Fitting a nanobody to a probable phosphoglycerate mutase

A tryptophan in one of the target's loops marks a site where helical surfaces meet further loops, mixing nonpolar side chains with charged ones. The target is a probable phosphoglycerate mutase from Hyphomicrobiales, possibly a single domain of it, and the binder is a nanobody of 114 residues. All structures here are computed, and calculation rather than measurement decides whether a mutation helps, harms or leaves binding unchanged.

Target sequence: MSWQASPLARTRDTMILARAELGLPAEGVVFDERLKEFTFGRWEGKTWPEVCAEDPVGAKERDRDKWGFRPPGGESYADLALRLQPWLEAQQRPAVVASHGGVARALMHLIGGLVVERAPNADIWQGRVLVFAAGRFDWI

Starting nanobody: QVQLVESGGGLVQAGGSLRLSCAASGSISRILDMGWYRQAPGKQRELVAAITFLGRTNYADSVKGRFTLSRDNAKNTVYLQMNSLKPEDTAVYYCNVLTSTRYWGQGTQVTVSS

Co-folded model of the target and the binder:
């Protein structure tokens, strides 16, 4: 079993706490930059109403193409999926991963086959575990 | 820069079969998925079938059980086997390749006569 996490503090702390509940040491987790959430560029730190007021053209373009749209200076879901591809190709055994909602949605496409028109709107459930197996995904 | 070459369209009688082919060439980085969309006159372009780089396929409900999408990774080519064709399948079929950008073929006409 491989244990991996996004290097951000929240996901690192989540992984450490999860392993402690299982009686496992904090060591033995691989941190991988490719598991980080996509960046929002100039939209970082803004609420959706603030984005709509300040960049109405960008907001409209995002609604038209949530998968392919890039916030100014940021990443799209497509960019995120592309950096996840080599990470996926490198996996040789089952992995437990602490990461982010955008990564989960990209993997719903890459592993689960959910179409790119739907994946950016997939529900992300806090406190549940997203499981990918046999080309499908489920929450438990 | 990705170039898409579609082939295999044409005229066929209802109940017949066609096999579409789409080869991707050029400066191909990583491909997220490949597949086919179609557009009939007066209708919106709709997904027919797509396959991800891990081999996961998705089909429109209207073609499930009749169409089969396959991929030759060595040739960056997808094939759409269309069986039990119906007049409702008449459309222009567009190859689609998704990388950081979505690429479209020029389209190939499929006409199913009764």
């Amino acid at each position: 079993m491989s244990w991996q996490a996004s290097p951000l503090a929240r996901t690192r702390d989540t992984m450490i706490l999860a392993r402690a509940e299982l009686g496992l040491p904090a060591e033995g987790v691989v941190f991988d930059e490719r598991l980080k959430e996509f960046t929002f560029g100039r939209w970082e730190g803004k609420t959706w109403p603030e984005v709509c007021a300040e960049d109405p053209v960008g907001a409209k373009e995002r609604d038209r193409d949530k998968w392919g749209f890039r916030p100014p200076g940021g990443e799209s879901y497509a960019d995120l999926a592309l950096r996840l591809q080599p990470w996926l190709e490198a996996q040789q055994r089952p992995a437990v991963v602490a990461s982010h909602g955008g990564v989960a949605r990209a993997l719903m496409h890459l592993i689960g086959g959910l179409v790119v028109e739907r994946a950016p709107n997939a529900d992300i459930w806090q406190g549940r575990v997203l499981v990918f197996a046999a080309g499908r995904f489920d929450w438990i | 820069q990705v170039q898409l070459v579609e082939s295999g369209g044409g005229l066929v009688q209802a109940g017949g079969s066609l096999r579409l082919s789409c080869a991707a060439s050029g400066s191909i980085s990583r491909i997220l998925d490949m597949g086919w969309y179609r557009q009939a006159p007066g209708k919106q372009r709709e997904l027919v079938a797509a396959i991800t780089f891990l081999g996961r396929t998705n089909y429109a409900d209207s073609v499930k059980g009749r169409f089969t999408l396959s991929r030759d990774n060595a040739k960056n080519t997808v094939y759409l086997q269309m069986n039990s064709l119906k007049p409702e399948d008449t459309a222009v079929y567009y190859c689609n390749v998704l990388t950081s950008t979505r690429y479209w073929g020029q389209g190939t006409q499929v006409t199913v006569s009764s």

Residues are numbered sequentially along each chain, not by an antibody scheme. At the start, the binder's CDR1 and CDR2 loops lie mainly against target helices, CDR3 meets the tryptophan, W67, and framework Y37 hydrogen-bonds to target E117. Every mutation is in the binder, and each candidate is built from and compared with the best design so far, the current lead.

The first candidate, R56I in CDR2, outperforms the starting design in silico. The arginine lies against target G135 and hydrogen-bonds to its backbone, whereas the isoleucine only brushes target L110, I111 and G135. Binder D33 and L54 also lose packing against target H109 and I111, respectively. These contacts do not explain the gain, though they suggest that the arginine's hydrogen bond is dispensable. R56I is carried forward.

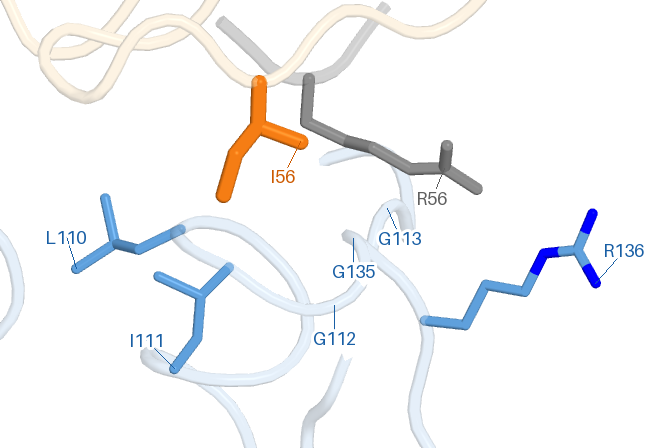
R56I near target L110, I111 and G135, with the old side chain gray, the new one orange and target residues blue. Dashes in these pictures mark polar contacts in a single prediction; the text counts only contacts that most of the models share.

L98I, in CDR3, is expected to enhance affinity. The leucine only grazes target W67, H109 and V116, while the isoleucine settles against V116, and binder I56 gains contact with target A134. Branching closer to the backbone may give a better fit to the nonpolar valine. This candidate becomes the current lead.

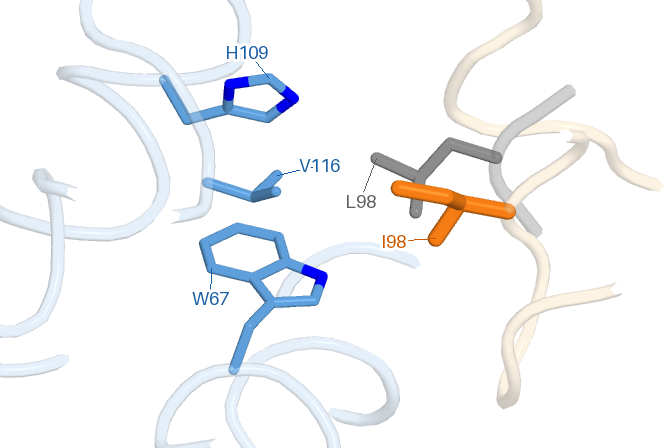
L98I beside target W67, H109 and V116.

Combining R30T and D33Q in CDR1 with F53Y in CDR2 gives a candidate that is superior by the score. Residue 30 gives up its salt bridge to target E89 and rests against L82. Residue 33 leaves target H109 to lie along V115 and V116, hydrogen-bonding to the V116 backbone and to E117, an acid that should suit a neutral amide better than an aspartate. The tyrosine keeps the ring's contact with target Q85 and L110 and adds hydrogen bonds to Q85 and E89. Binder L32 also gains contact with target W67 and a backbone hydrogen bond to H109. The mutations cannot be credited separately, and all three are kept.

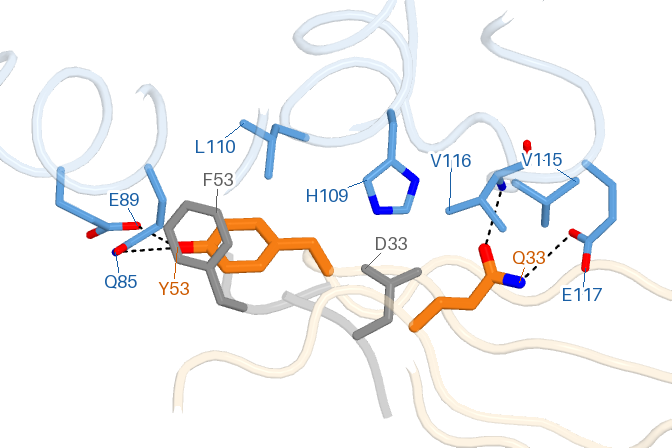
F53Y and D33Q with target Q85, E89, H109, L110 and V115 to E117.

With Y53K, I98Y and R102Y, the next candidate is far inferior by the score. No reliable pose emerges, so its contacts are unknown. It replaces the tyrosine bonded to target Q85 and E89, the isoleucine against V116, and a CDR3 arginine that in the current lead forms salt bridges with target D65 and E117. Any of these changes could be responsible, and none is retained.

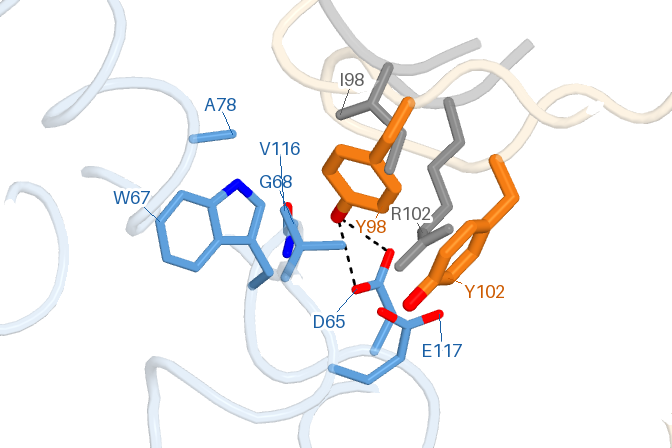
I98Y and R102Y near target D65, W67, V116 and E117.

The CDR3 pair T101S and R102S underperforms in silico. Residue 101 has no persistent target contact in either form. Serine 102, short and uncharged, cannot replace the arginine's salt bridges to target D65 and E117, and framework L47 loses contact with E117 as well. The missing charge is the likelier cause, and the current lead stands.

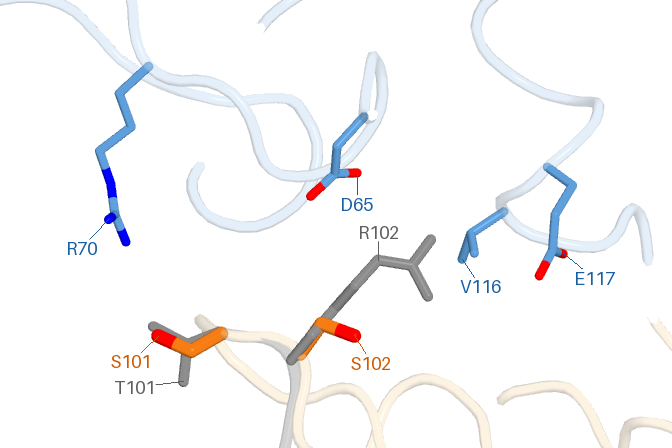
R102S and T101S with target D65, R70, V116 and E117.

L54I, I56Y and S100A together are expected to reduce affinity. Residue 54 stays against target I111 but trades A134 for G113. Tyrosine 56 spreads over target G112, G113 and G135 and hydrogen-bonds to the G135 backbone. Residue 100 keeps its hydrogen bond to target R70, which uses the binder's backbone and so needs no serine hydroxyl. The contacts offer no clear explanation, and the set is dropped.

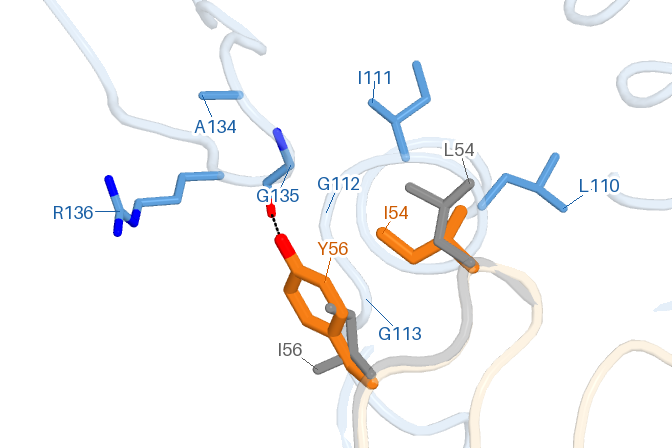
L54I and I56Y beside target I111 to G113, A134 and G135.

A candidate carrying I56L and N58G in CDR2 underperforms by a wide margin in silico. Leucine 56 keeps contact with target G113 but not G135, and glycine 58 scarcely reaches target V115, against which the asparagine rests. Binder L32 and L54 also lose contact with target W67 and A134, respectively. Glycine removes a side chain and adds flexibility, which may loosen this region, but the comparison does not separate the two mutations. Neither is kept.

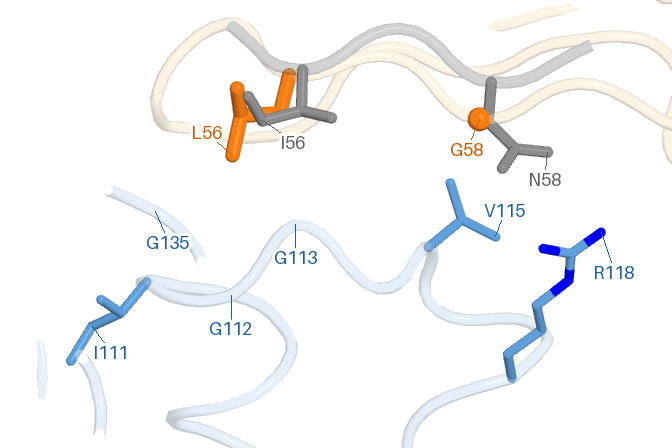
I56L and N58G near target G113, V115 and G135.

L32F, in CDR1, proves inferior by the score. The leucine nestles among target W67, A78, A81 and L82. Phenylalanine keeps A81, L82 and the backbone hydrogen bond to H109, but exchanges W67 and A78 for packing against H109 and L110. Binder T30 loses contact with target L82, and binder S100 its bond to R70. The pocket appears to select for shape as well as nonpolar character, so leucine stays.

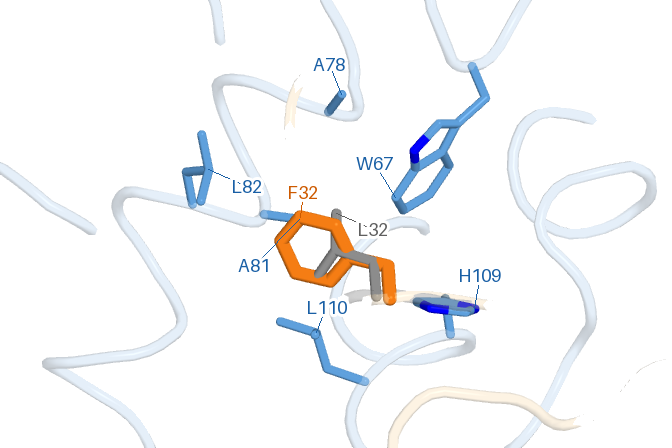
L32F among target W67, A78, A81, L82, H109 and L110.

Introducing L32V, L54F and T99S is expected to reduce affinity sharply. This candidate cannot be placed on the target with confidence. It shortens the leucine in the target's W67 pocket, enlarges the one beside target I111 and A134, and trims a threonine that only skims target A78 and L82. The loss cannot be assigned among them, and the current lead is unchanged.

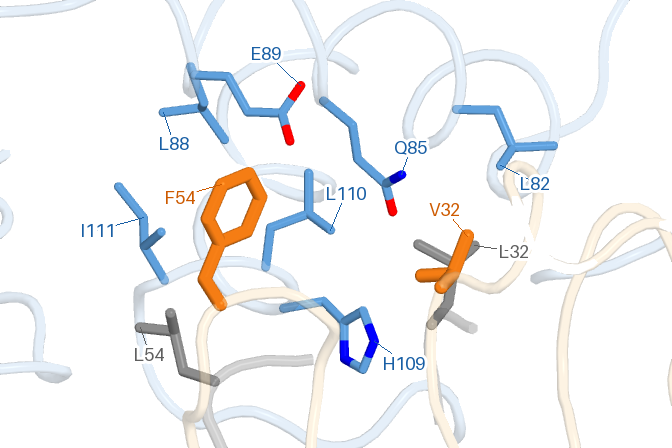
L32V and L54F with target L82, Q85, H109, L110 and I111.

L32M with L54E is also far inferior by the score. Again there is no dependable pose. Methionine puts a flexible, unbranched chain in place of the leucine that meets target W67 and L82, and glutamate brings a negative charge to the position beside target I111 and A134. Either could be unfavorable, and both are discarded.

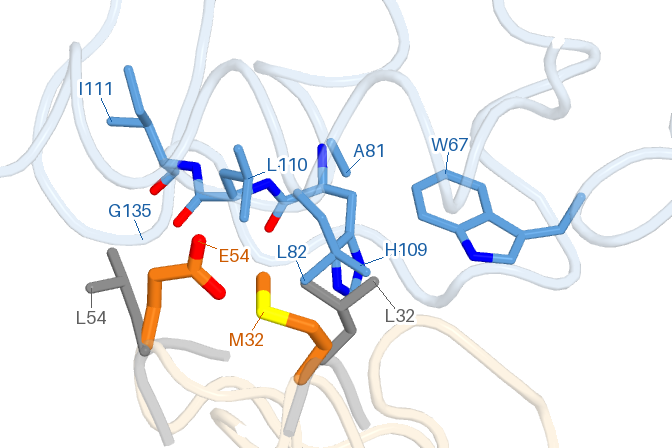
L32M and L54E, with the variant laid onto the earlier design's pose, near target W67, L82, H109 and I111.

L32I on its own underperforms heavily in silico. Isoleucine retains target W67, L82 and the backbone hydrogen bond to H109, and now leans against H109, but loses A78 and A81. Binder L54 also slips from target A134. Leucine and isoleucine are isomers, so the result points to the position of the branch: leucine's forked tip seems to reach the two alanines better. Leucine remains.

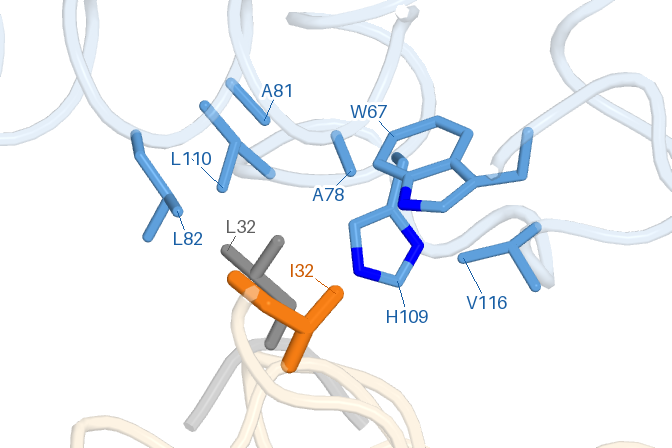
L32I among target W67, A78, A81, L82 and H109.

M34R in CDR1, paired with T101S, is superior by the score. Neither position touches the target consistently, before or after, so the contacts do not account for the improvement. An indirect effect on loop shape is possible, but neither mutation is tested alone. Both enter the current lead.

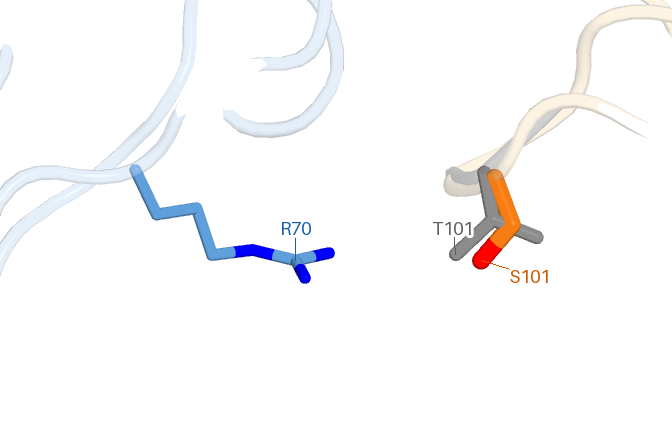
T101S with target R70.

Affinity is expected to fall with T30H and S100R. Histidine 30 meets target L82 just as threonine does. Arginine 100 gains a salt bridge to target D79 and contact with L82, but the backbone hydrogen bond to target R70 disappears, and the two positive side chains lie close together. Binder L32 also loses target A78. Repulsion may outweigh the new salt bridge, although the histidine could contribute. The pair is set aside.

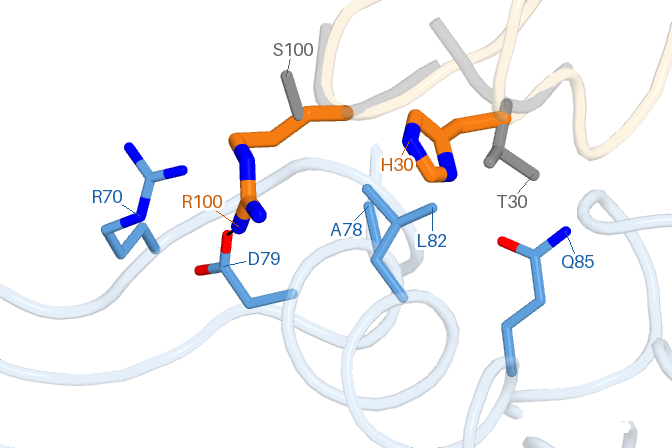
S100R and T30H near target R70, A78, D79 and L82.

The candidate with Q33A and Y53F is markedly inferior by the score. It loses the amide that bonds to target V116 and E117, along with the hydroxyl directed at Q85 and E89. The nanobody adopts a different pose, with alanine 33 against target I140 and phenylalanine 53 against A18 and L22. The polar groups probably help to specify the original pose, though their shares are unresolved. Both residues stay as they were.

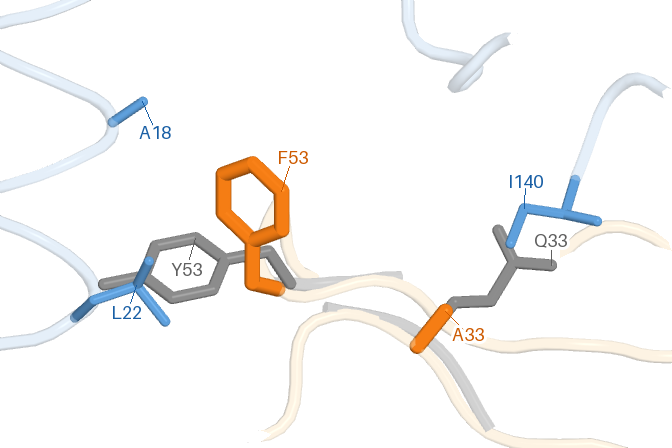
Y53F and Q33A, with the old binder laid onto the new pose, beside target A18, L22 and I140.

Y53S alone is expected to reduce affinity greatly. Tyrosine lies against target Q85 and L110 and hydrogen-bonds to Q85 and E89, whereas serine makes no lasting contact. Binder L54 also loses target A134, and binder N58 its hydrogen bond to the target G113 backbone. A hydroxyl seems of little use here without the ring that extends its reach and supplies packing. Tyrosine is retained.

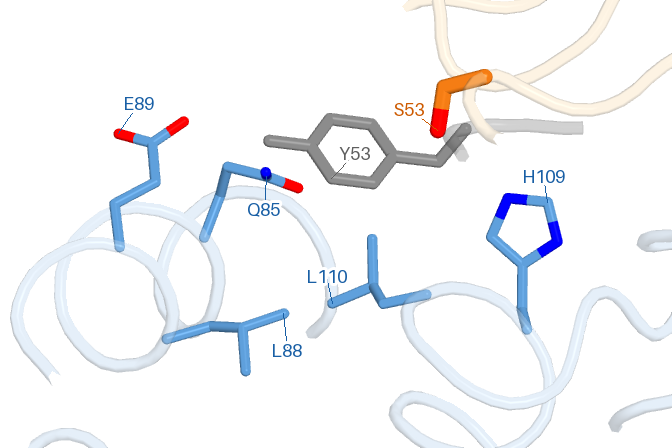
Y53S near target Q85, E89 and L110.

Taken alone, I56L is about level with the current lead by the score. Leucine keeps target G135 and lets go of G113, while binder T30 gains contact with target Q85. The position appears to accept either isomer, which suggests that N58G caused much of the earlier loss in the I56L and N58G pair. Isoleucine stays.

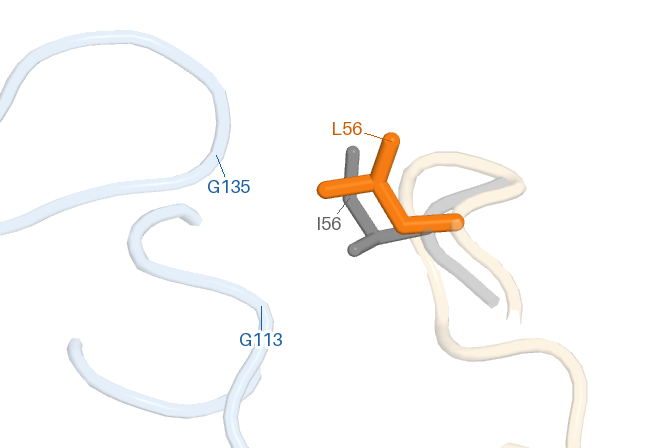
I56L beside target G113 and G135.

L54K is expected to leave affinity roughly unchanged. The leucine's nonpolar contacts with target I111 and A134 give way to a salt bridge between lysine and target E89, and binder T30 again gains Q85. The two kinds of interaction appear to be of similar worth here, and the mutation is not adopted.

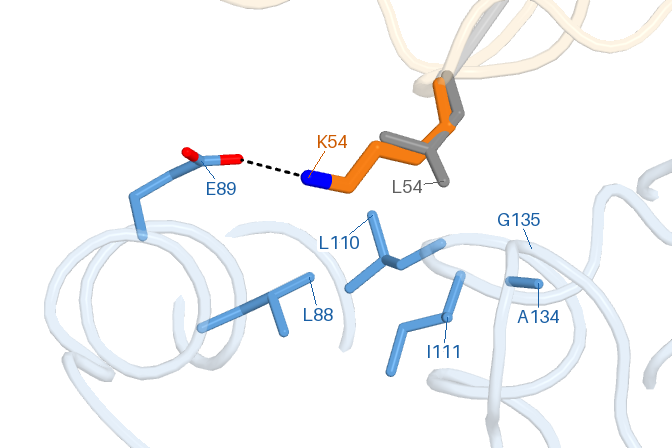
L54K near target E89, I111 and A134.

The best design overall is therefore the lead established by M34R and T101S, which also carries R30T, D33Q, F53Y, R56I and L98I. It far outperforms the starting nanobody in silico, and its interface is predicted with confidence.

Final nanobody: QVQLVESGGGLVQAGGSLRLSCAASGSISTILQRGWYRQAPGKQRELVAAITYLGITNYADSVKGRFTLSRDNAKNTVYLQMNSLKPEDTAVYYCNVITSSRYWGQGTQVTVSS

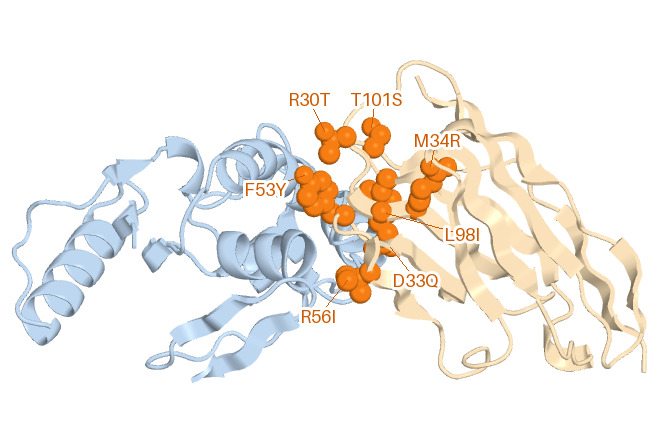
The whole final complex, with the target pale blue, the binder pale orange and side chains that differ from the start as orange spheres.

For this target, the predictions favor leucine at binder position 32, filling the pocket of target W67, A78, A81 and L82, and tyrosine at 53, combining a ring against target L110 with hydrogen bonds to Q85 and E89. Along the target's V115 to E117 loop they favor isoleucine at binder position 98 and, on evidence from combined mutations, glutamine at 33, asparagine at 58 and arginine at 102, whose charge pairs with target D65 and E117. There is more freedom at binder position 56, which accepts isoleucine or leucine, and at 54, which accepts leucine or lysine. The predictions argue against reshaping leucine 32 or shrinking tyrosine 53 and, less firmly, against stripping the side chains from 33 or 58, removing the charge at 102, or placing a positive charge beside target R70.